# Fitting a nanobody to a virion structural protein

The starting design is a 117-residue nanobody lying across several strands and a short loop of its target, a virion structural protein.

Target sequence: MTFSVSKYKEKAPQIEAVEFRDMADAGLLANFAKAESFNAHVPNGELTLFLTASRFITLSVSDVLIKNGEEVSVMKGEDFYKQYEPA

Starting nanobody: QLQLVESGGGLVQAGGSLRLSCTASGSTYAMGWFRQGPGKEREFVASIIIRYGYTYYVDSVKGRFTISRDNAKNTLYLQMNSLKSEDTAVYYCAALESKYQTEYLHWGKGTRVTVSS

Modelled complex:
Amino acid sequence: MTFSVSKYKEKAPQIEAVEFRDMADAGLLANFAKAESFNAHVPNGELTLFLTASRFITLSVSDVLIKNGEEVSVMKGEDFYKQYEPA
Amino acid sequence: QLQLVESGGGLVQAGGSLRLSCTASGSTYAMGWFRQGPGKEREFVASIIIRYGYTYYVDSVKGRFTISRDNAKNTLYLQMNSLKSEDTAVYYCAALESKYQTEYLHWGKGTRVTVSS
């Protein structure tokens, strides 16, 4: 029986994400986030998802909608792709 | 740093009205009111998305409270009508500076509202 000490690193957590590319995807984005409802602001290219009474997320075109377990958030696409890679 | 200053709290008889104000020192994406009653956890009351004017209320205040904003003054209001003893609380103004924030991280010191029967 050999005693040894080894170095380990913690696995990076995996997340699910989808980029907002097209207002036609509003319903799919809402379903992904499990939103209760949504409003689209077509002239501004923005979409607001209503998750709870005190929680909402506004997406602009090219933003990335992120789901980590039950937690939902948004990042600018440019920042997201600097920090994350496909699994 | 974004600063939020509440005012307008006080003592009022049940059935009465008060208007709370909150002035922000800078730009905000969304603002809201929360309250903490004696021996209770802080609870959501009302919020507004500044750009689009979307408003939300907890069910217990719908029809009695109105949230609004004067964009020129960077000031959030809560008009509280038909006050009840259960509305007694410290009321906190809160804000999101950016739509990329997922939690309210900017809070005022609060203003006390006491509703006497």

Numbering runs sequentially along each chain, not by an antibody scheme. Binder Y29, A30 and I49 gather around target F56, while binder Y54 and Y56 rest against target F50. Binder R51 and K99 form salt bridges with target E46, and binder K99 and Y100 reach target D63.

All structures and changes in binding described here come from calculation, not experiment. Each mutant is built on, and compared with, the best design so far, called the template.

## 1. I49V and Y100N

Binder I49 rests on target F56, while binder Y100 hydrogen-bonds to target D63 and covers V74, M75 and K76. What happens when both shrink?

Prediction: Computed binding is much weaker, with no reliable bound arrangement. Lost packing surface is a plausible cause, though neither swap can be singled out.

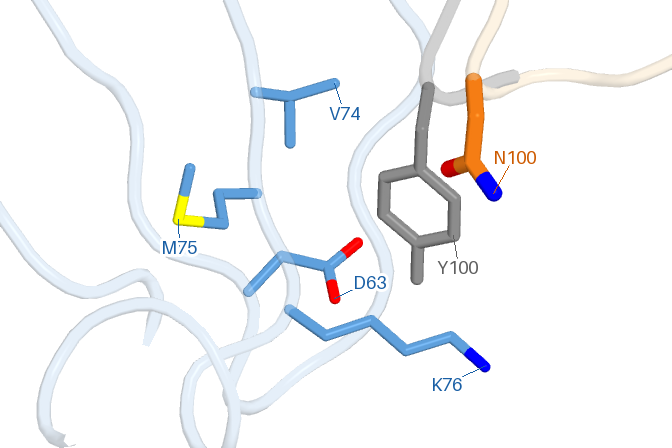
Y100N beside target D63, V74, M75 and K76, with the old side chain gray, the new one orange and target residues blue. Here and below, any dashes link polar atoms that lie close in one sampled model; the text counts only contacts that most of the models share.

## 2. Y52K, Y100G and Y104T

Binder Y52 hydrogen-bonds to target N44 and E46, Y100 to target D63, and Y104 grazes target S54 and F56. How does replacing these tyrosines play out?

Prediction: The mutant is a far poorer predicted binder and cannot be confidently placed. Any attraction between lysine and target E46 apparently fails to offset the lost rings.

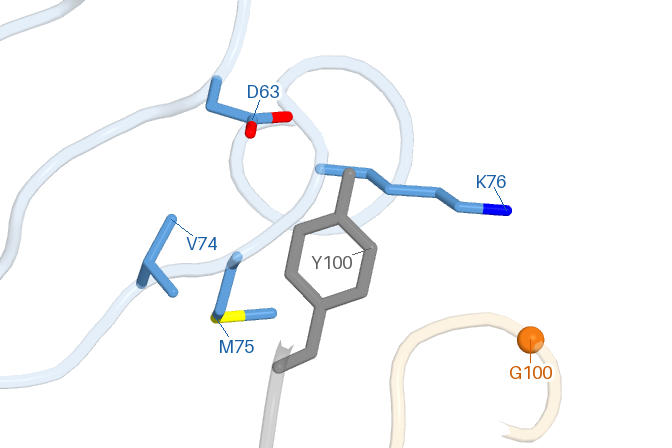
Y100G, overlaid on the template's pose, near target D63, V74 and K76.

## 3. Y29H, S47I, I49V and K99G

Binder Y29 and I49 contact target F56, which S47 only brushes, and binder K99 pairs with target E46 and D63. What do these swaps do together?

Prediction: Predicted affinity decreases sharply, leaving the pose uncertain. Removing a positive charge from between acidic side chains may contribute.

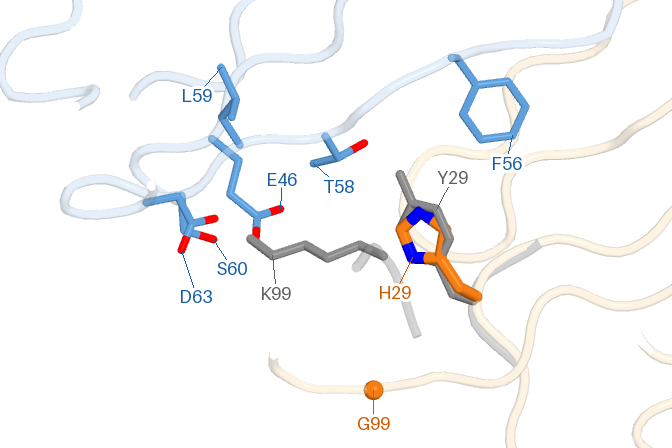
K99G and Y29H, overlaid on the template's pose, with target E46, F56, T58 and D63.

## 4. I49S and Y100E

Serine replaces the isoleucine against target F56, and glutamate replaces the tyrosine bonded to target D63. Which way does binding move?

Prediction: The calculation strongly disfavors this mutant and finds no dependable fit. Glutamate could repel target D63, while serine offers little to a phenyl ring.

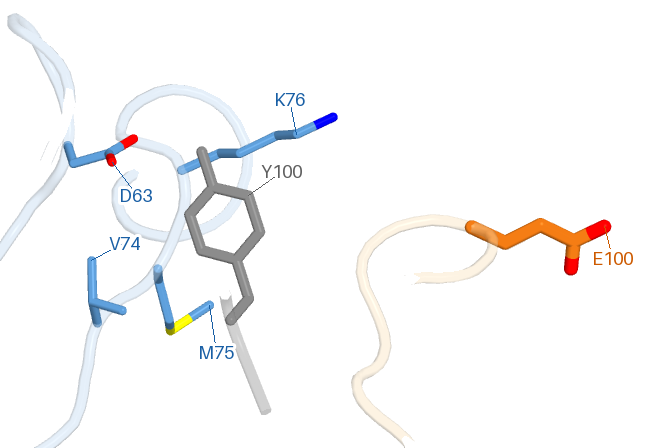
Y100E, overlaid on the template's pose, near target D63, V74 and K76.

## 5. A30V, I49V, Y54I and Y100K

Binder A30 and I49 touch target F56, Y54 hydrogen-bonds to target N39 and H41, and Y100 to target D63. What comes of branched side chains plus a lysine?

Prediction: Predicted binding is far weaker. Without a trustworthy complex, the contacts cannot say which swap is responsible.

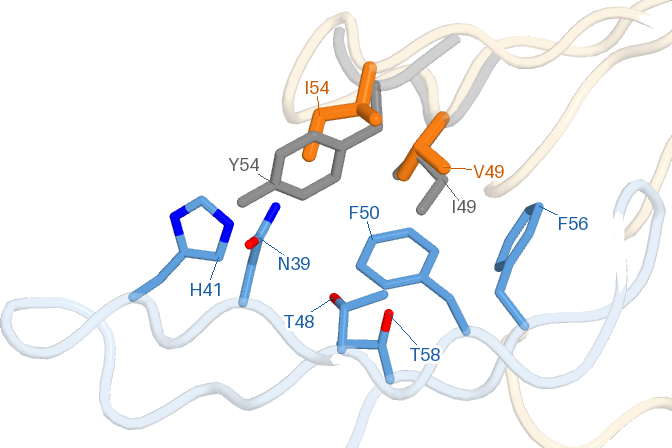
Y54I and I49V, overlaid on the template's pose, with target N39, H41, F50 and F56.

## 6. Y100R

Binder Y100 lies against both acidic D63 and basic K76 of the target. How does arginine fare there?

Prediction: This is a poorer predicted binder, with no secure placement. In this template, a flexible charged chain may not make up for the ring's packing.

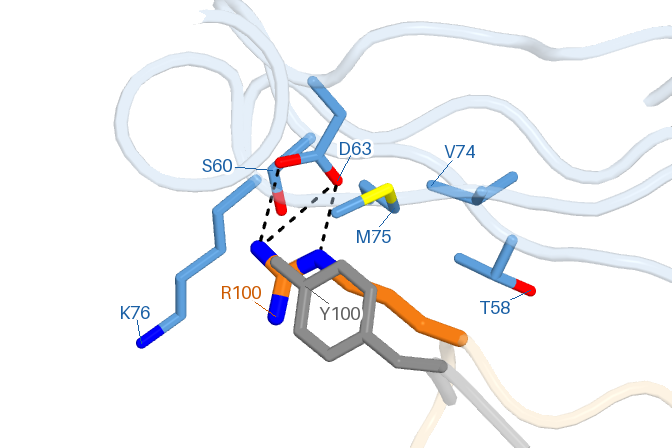
Y100R among target D63, V74, M75 and K76.

## 7. Y29L, I49V, Y100S and Y104P

Binder Y29, I49 and, faintly, Y104 meet target F56, while Y100 covers the patch around target V74. What if all become smaller?

Prediction: Predicted affinity falls steeply, and no clear pose emerges. The mutant probably gives up too much surface, and proline may also distort the binder loop.

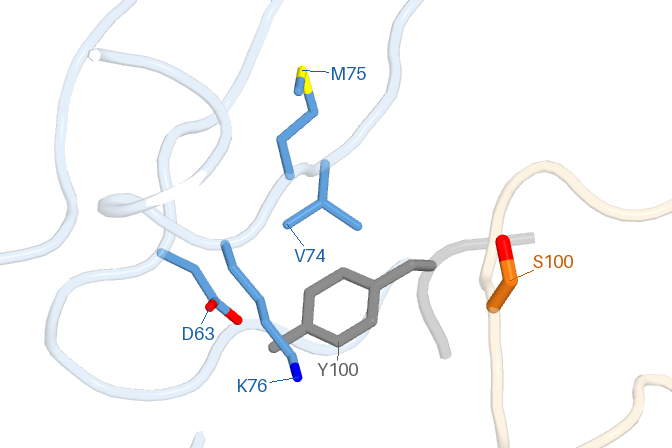
Y100S, overlaid on the template's pose, near target D63, V74 and K76.

## 8. R51Y, Y56F and Y100E

Binder R51 pairs with target E46, Y56 leans on target F50, and Y100 bonds to target D63. What follows from this more negative combination?

Prediction: It is heavily disfavored by the calculation, its position unresolved. Losing a cation and adding an anion likely suits these target acids badly.

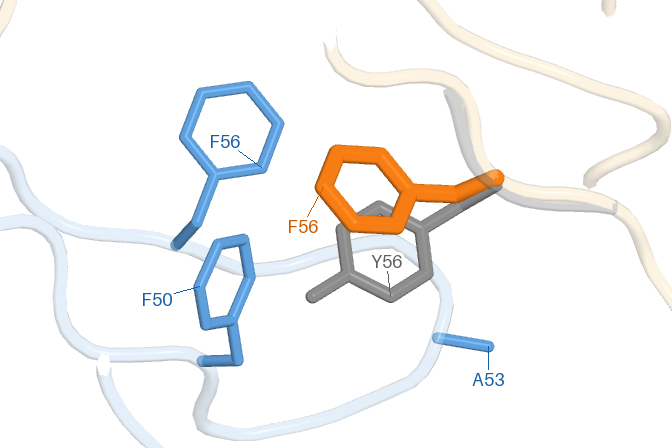
Binder Y56F, overlaid on the template's pose, with target F50, A53 and F56.

## 9. Y52P, Y56N, K99I and T102D

Binder Y52 and K99 both engage target E46, Y56 touches target F50, and T102 touches target S73. How does this set compare?

Prediction: Modelled binding is much weaker, with no convincing complex, so the starting design remains the template. Proline and isoleucine cannot supply the old polar side-chain bonds, which may explain part of the loss.

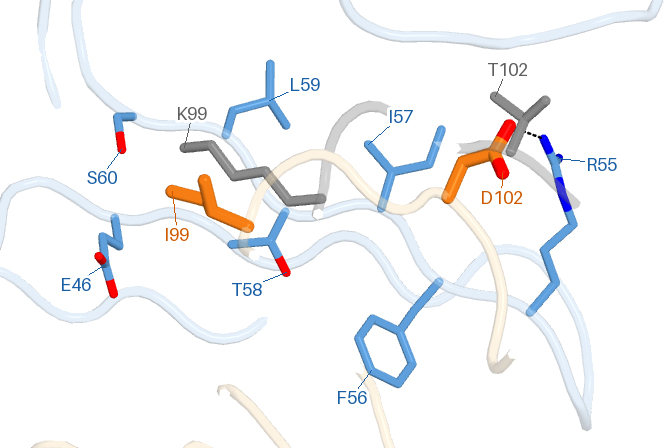
K99I and T102D with target E46, R55, T58 and S60.

## 10. Y29W, Y100R and T102I

Binder Y29 contacts target F56 and T58, Y100 bonds to target D63, and T102 meets target S73. What do tryptophan, arginine and isoleucine bring?

Prediction: Predicted affinity increases, and this mutant becomes the template. Binder I102 nestles against target L51, R55, F56 and I57, while binder W29 rests on target T58. Binder R100, although near the like charge of target K76, takes over the salt bridge to target D63 from binder K99, which gains a backbone hydrogen bond with target T58.

Because Y100R alone is disfavored, the gain appears to need one or both companions, perhaps through the new hydrophobic packing at binder 102.

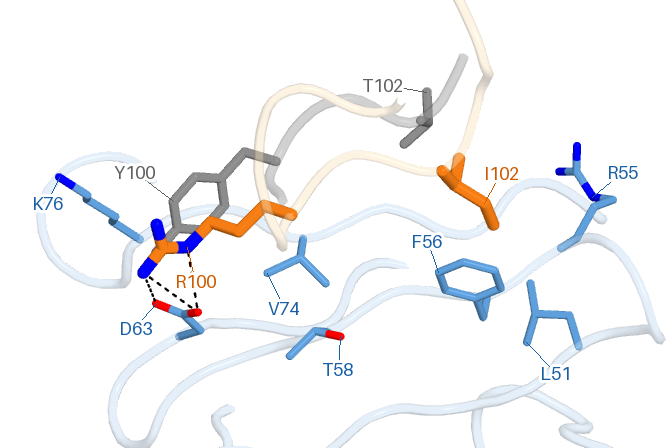
Y100R and T102I with target L51, R55, F56, D63 and K76.

## 11. Y52D, Y54N, L96M and R100S

Binder Y52 bonds to target N44 and E46, Y54 touches target N39 and F50, L96 meets target F56, and R100 pairs with target D63. What does a mostly small, polar set do?

Prediction: The result is a much poorer predicted binder that lacks a reliable pose. Aspartate may repel target E46, and serine cannot form the salt bridge.

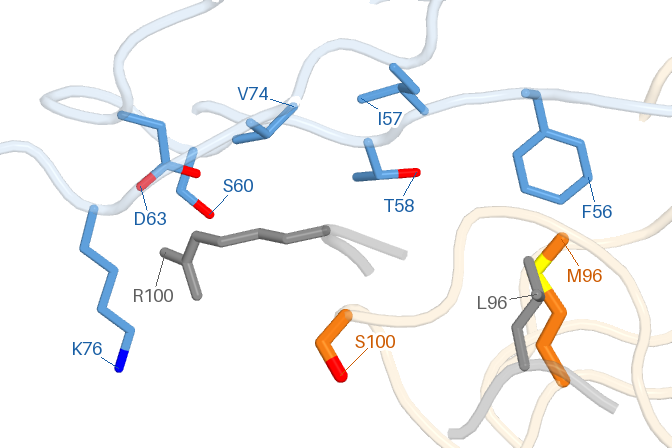
R100S and L96M with target F56, D63, V74 and K76.

## 12. W29F, S47I and Y54F

Binder W29 sits on target T58, S47 skims target F56, and Y54 meets target N39 and F50. How do different rings and a bulkier residue 47 fare?

Prediction: Predicted binding weakens greatly, and the placement is doubtful. Isoleucine 47 might crowd the interface, since both mutants carrying it do badly, but neither isolates it.

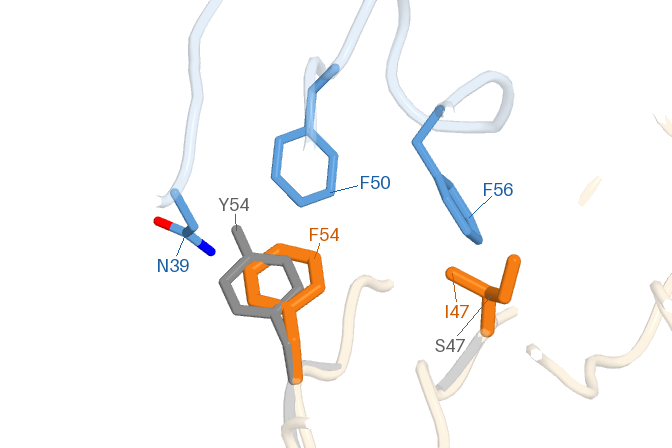
Y54F and S47I, overlaid on the template's pose, with target N39, F50 and F56.

## 13. Y54I and Y104F

Binder Y54 lies against target N39 and F50, while Y104 hardly reaches target S54 and F56. What happens when both become nonpolar?

Prediction: The calculation favors the pair, and both swaps enter the template. Binder I54 keeps target N39 but loses F50, binder F104 settles against target F56, and binder W29 gains a hydrogen bond to target T58. Dropping the hydroxyl may let ring 104 pack closer, although either swap could drive the gain.

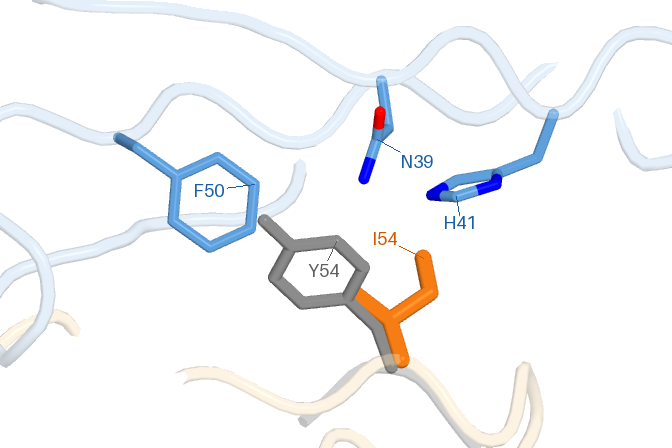
Y54I beside target N39, H41 and F50.

## 14. R51F, Y52F, L96Q and Q101Y

Binder R51 and Y52 make polar bonds to target E46, L96 contacts target F56, and Q101 brushes target F56 and I57. Where does this more aromatic set lead?

Prediction: Predicted affinity decreases greatly. Binder F52 and Q96 still pack, and Y101 remains peripheral, but F51 only grazes target N44. The missing salt bridge and hydrogen bonds around target E46 are the likeliest cause.

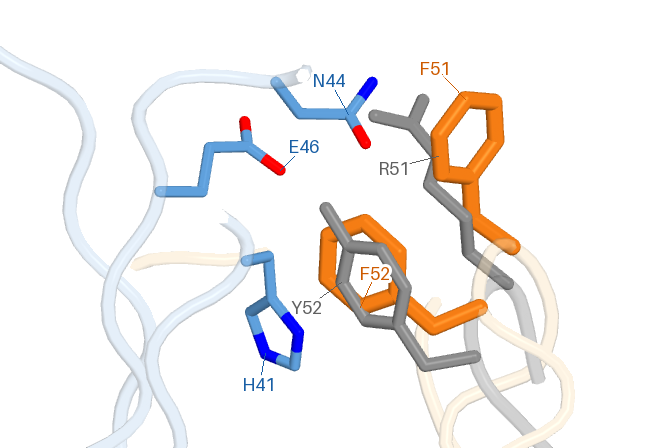
Y52F and R51F with target H41, N44 and E46.

## 15. W29Y, I54L, L96N and R100Y

Binder W29 bonds to target T58, I54 touches target N39, L96 meets target F56, and R100 pairs with target D63. What if the original tyrosines return alongside leucine and asparagine?

Prediction: This mutant is a far poorer predicted binder. Both tyrosines form hydrogen bonds and binder L54 reaches target F50, but binder N96 has no lasting contact, and binder I49 and Y56 leave target F50. Thinner hydrophobic packing and the lost salt bridge may both matter.

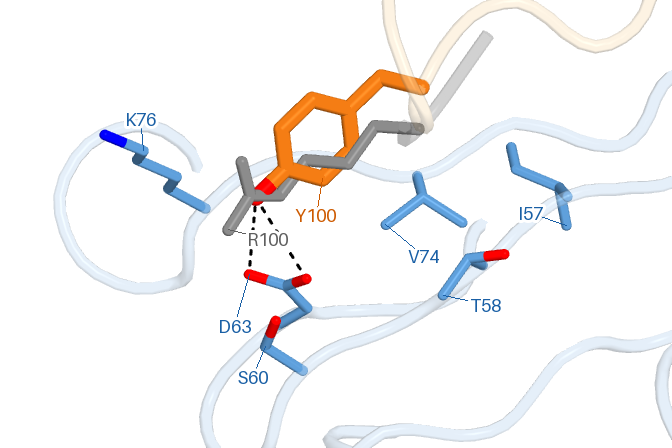
R100Y with target T58, D63, V74 and K76.

## 16. L96K

Binder L96 lies against the ring of target F56. What does a lysine do in its place?

Prediction: Predicted binding is stronger, and L96K joins the template. Binder K96 keeps that packing and hydrogen-bonds to the backbone of target S54 and F56. Binder E103 and F104 gain packing nearby, though W29 loses its hydrogen bond and R100 some packing. Lysine probably serves twice, its carbon chain covering the ring and its amino group reaching backbone oxygens.

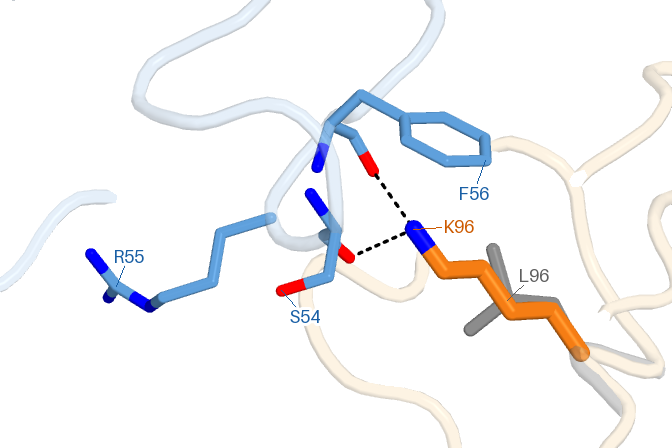
L96K beside target S54, R55 and F56.

## 17. I102V

Binder I102 touches target L51, R55, I57 and V72 and shares a backbone hydrogen bond with target F56. What is the effect of removing one carbon?

Prediction: Predicted affinity is about the same, and the template keeps isoleucine. Valine loses target L51 and V72 but retains the other contacts, suggesting that those are sufficient.

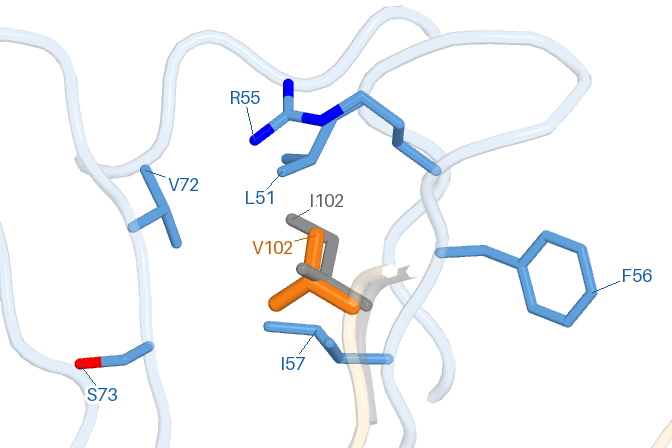
I102V among target L51, R55, F56, I57 and V72.

## 18. R51K, T55I, S98D and L105D

Binder R51 pairs with target E46, whereas binder T55, S98 and L105 have no persistent target contact. How does this combination compare?

Prediction: It is a better predicted binder, and all its swaps carry forward. Binder K51 preserves the salt bridge and R100 regains packing on target D63, while K96 loses its bond to target S54 and I102 its contact with target I57. These mixed changes do not clearly explain the gain.

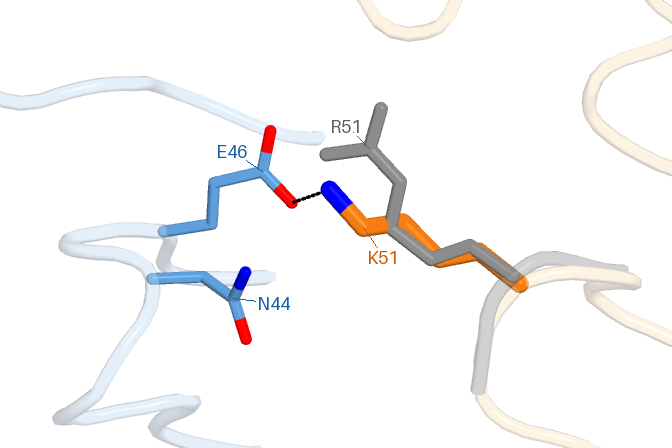
R51K beside target N44 and E46.

## 19. E103D

Binder E103 lies along target R55 and forms a salt bridge with it. What happens with a shorter acid?

Prediction: Computed binding is essentially unchanged, so glutamate stays. Aspartate loses the packing but keeps the salt bridge, suggesting that the extra length matters little.

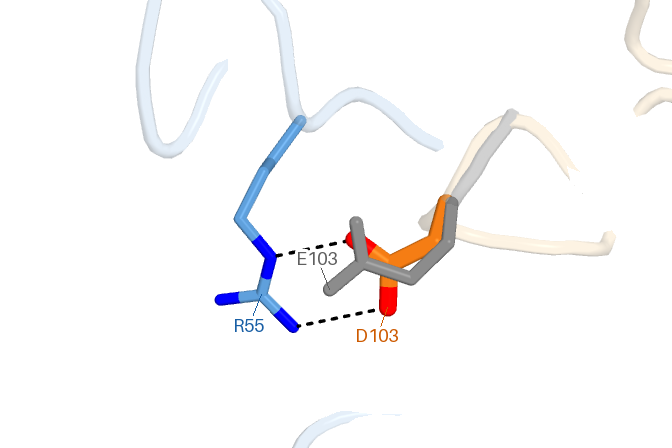
E103D beside target R55.

## What this target wants

The best design is mutant 18, a far better predicted binder than the start, with a confidently modelled interface. It carries Y29W, R51K, Y54I, T55I, L96K, S98D, Y100R, T102I, Y104F and L105D.

Final nanobody: QLQLVESGGGLVQAGGSLRLSCTASGSTWAMGWFRQGPGKEREFVASIIIKYGIIYYVDSVKGRFTISRDNAKNTLYLQMNSLKSEDTAVYYCAAKEDKRQIEFDHWGKGTRVTVSS

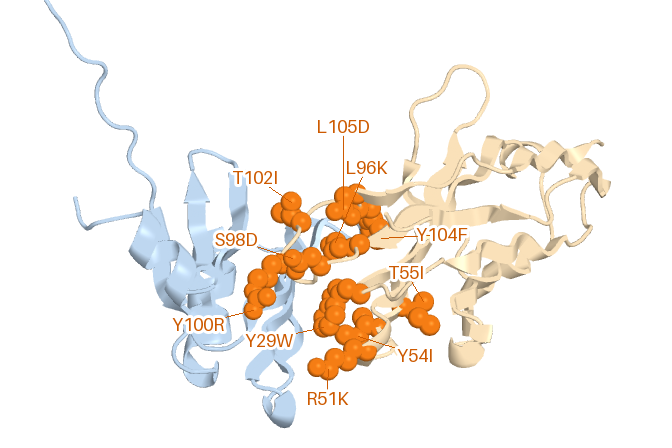
The whole final complex, with the target pale blue, the binder pale orange and side chains that differ from the start as orange spheres.

The predictions favor nonpolar packing around target F56, supplied by binder A30, I49, F104 and the carbon chain of K96, whose tip also bonds to the target backbone. Binder I49 and Y56 cover target F50, and binder W29 covers target T58. At binder 102, isoleucine or valine serves, and the backbones of binder 99 and 102 pair with the target strand at T58 and F56.

Around this center, they favor complementary polar groups: positive residues at binder 51 and 99, plus the Y52 hydroxyl, for target E46, and an acid at binder 103 for target R55. Arginine at binder 100 suits target D63, but is favored only in company, arriving with W29 and I102.

The predictions disfavor mutants that put small or acidic residues at binder 100, remove the partners of target E46, or thin the packing around target F50 and F56. Most of those swaps come in groups, so they are warnings about combinations more than verdicts on single residues.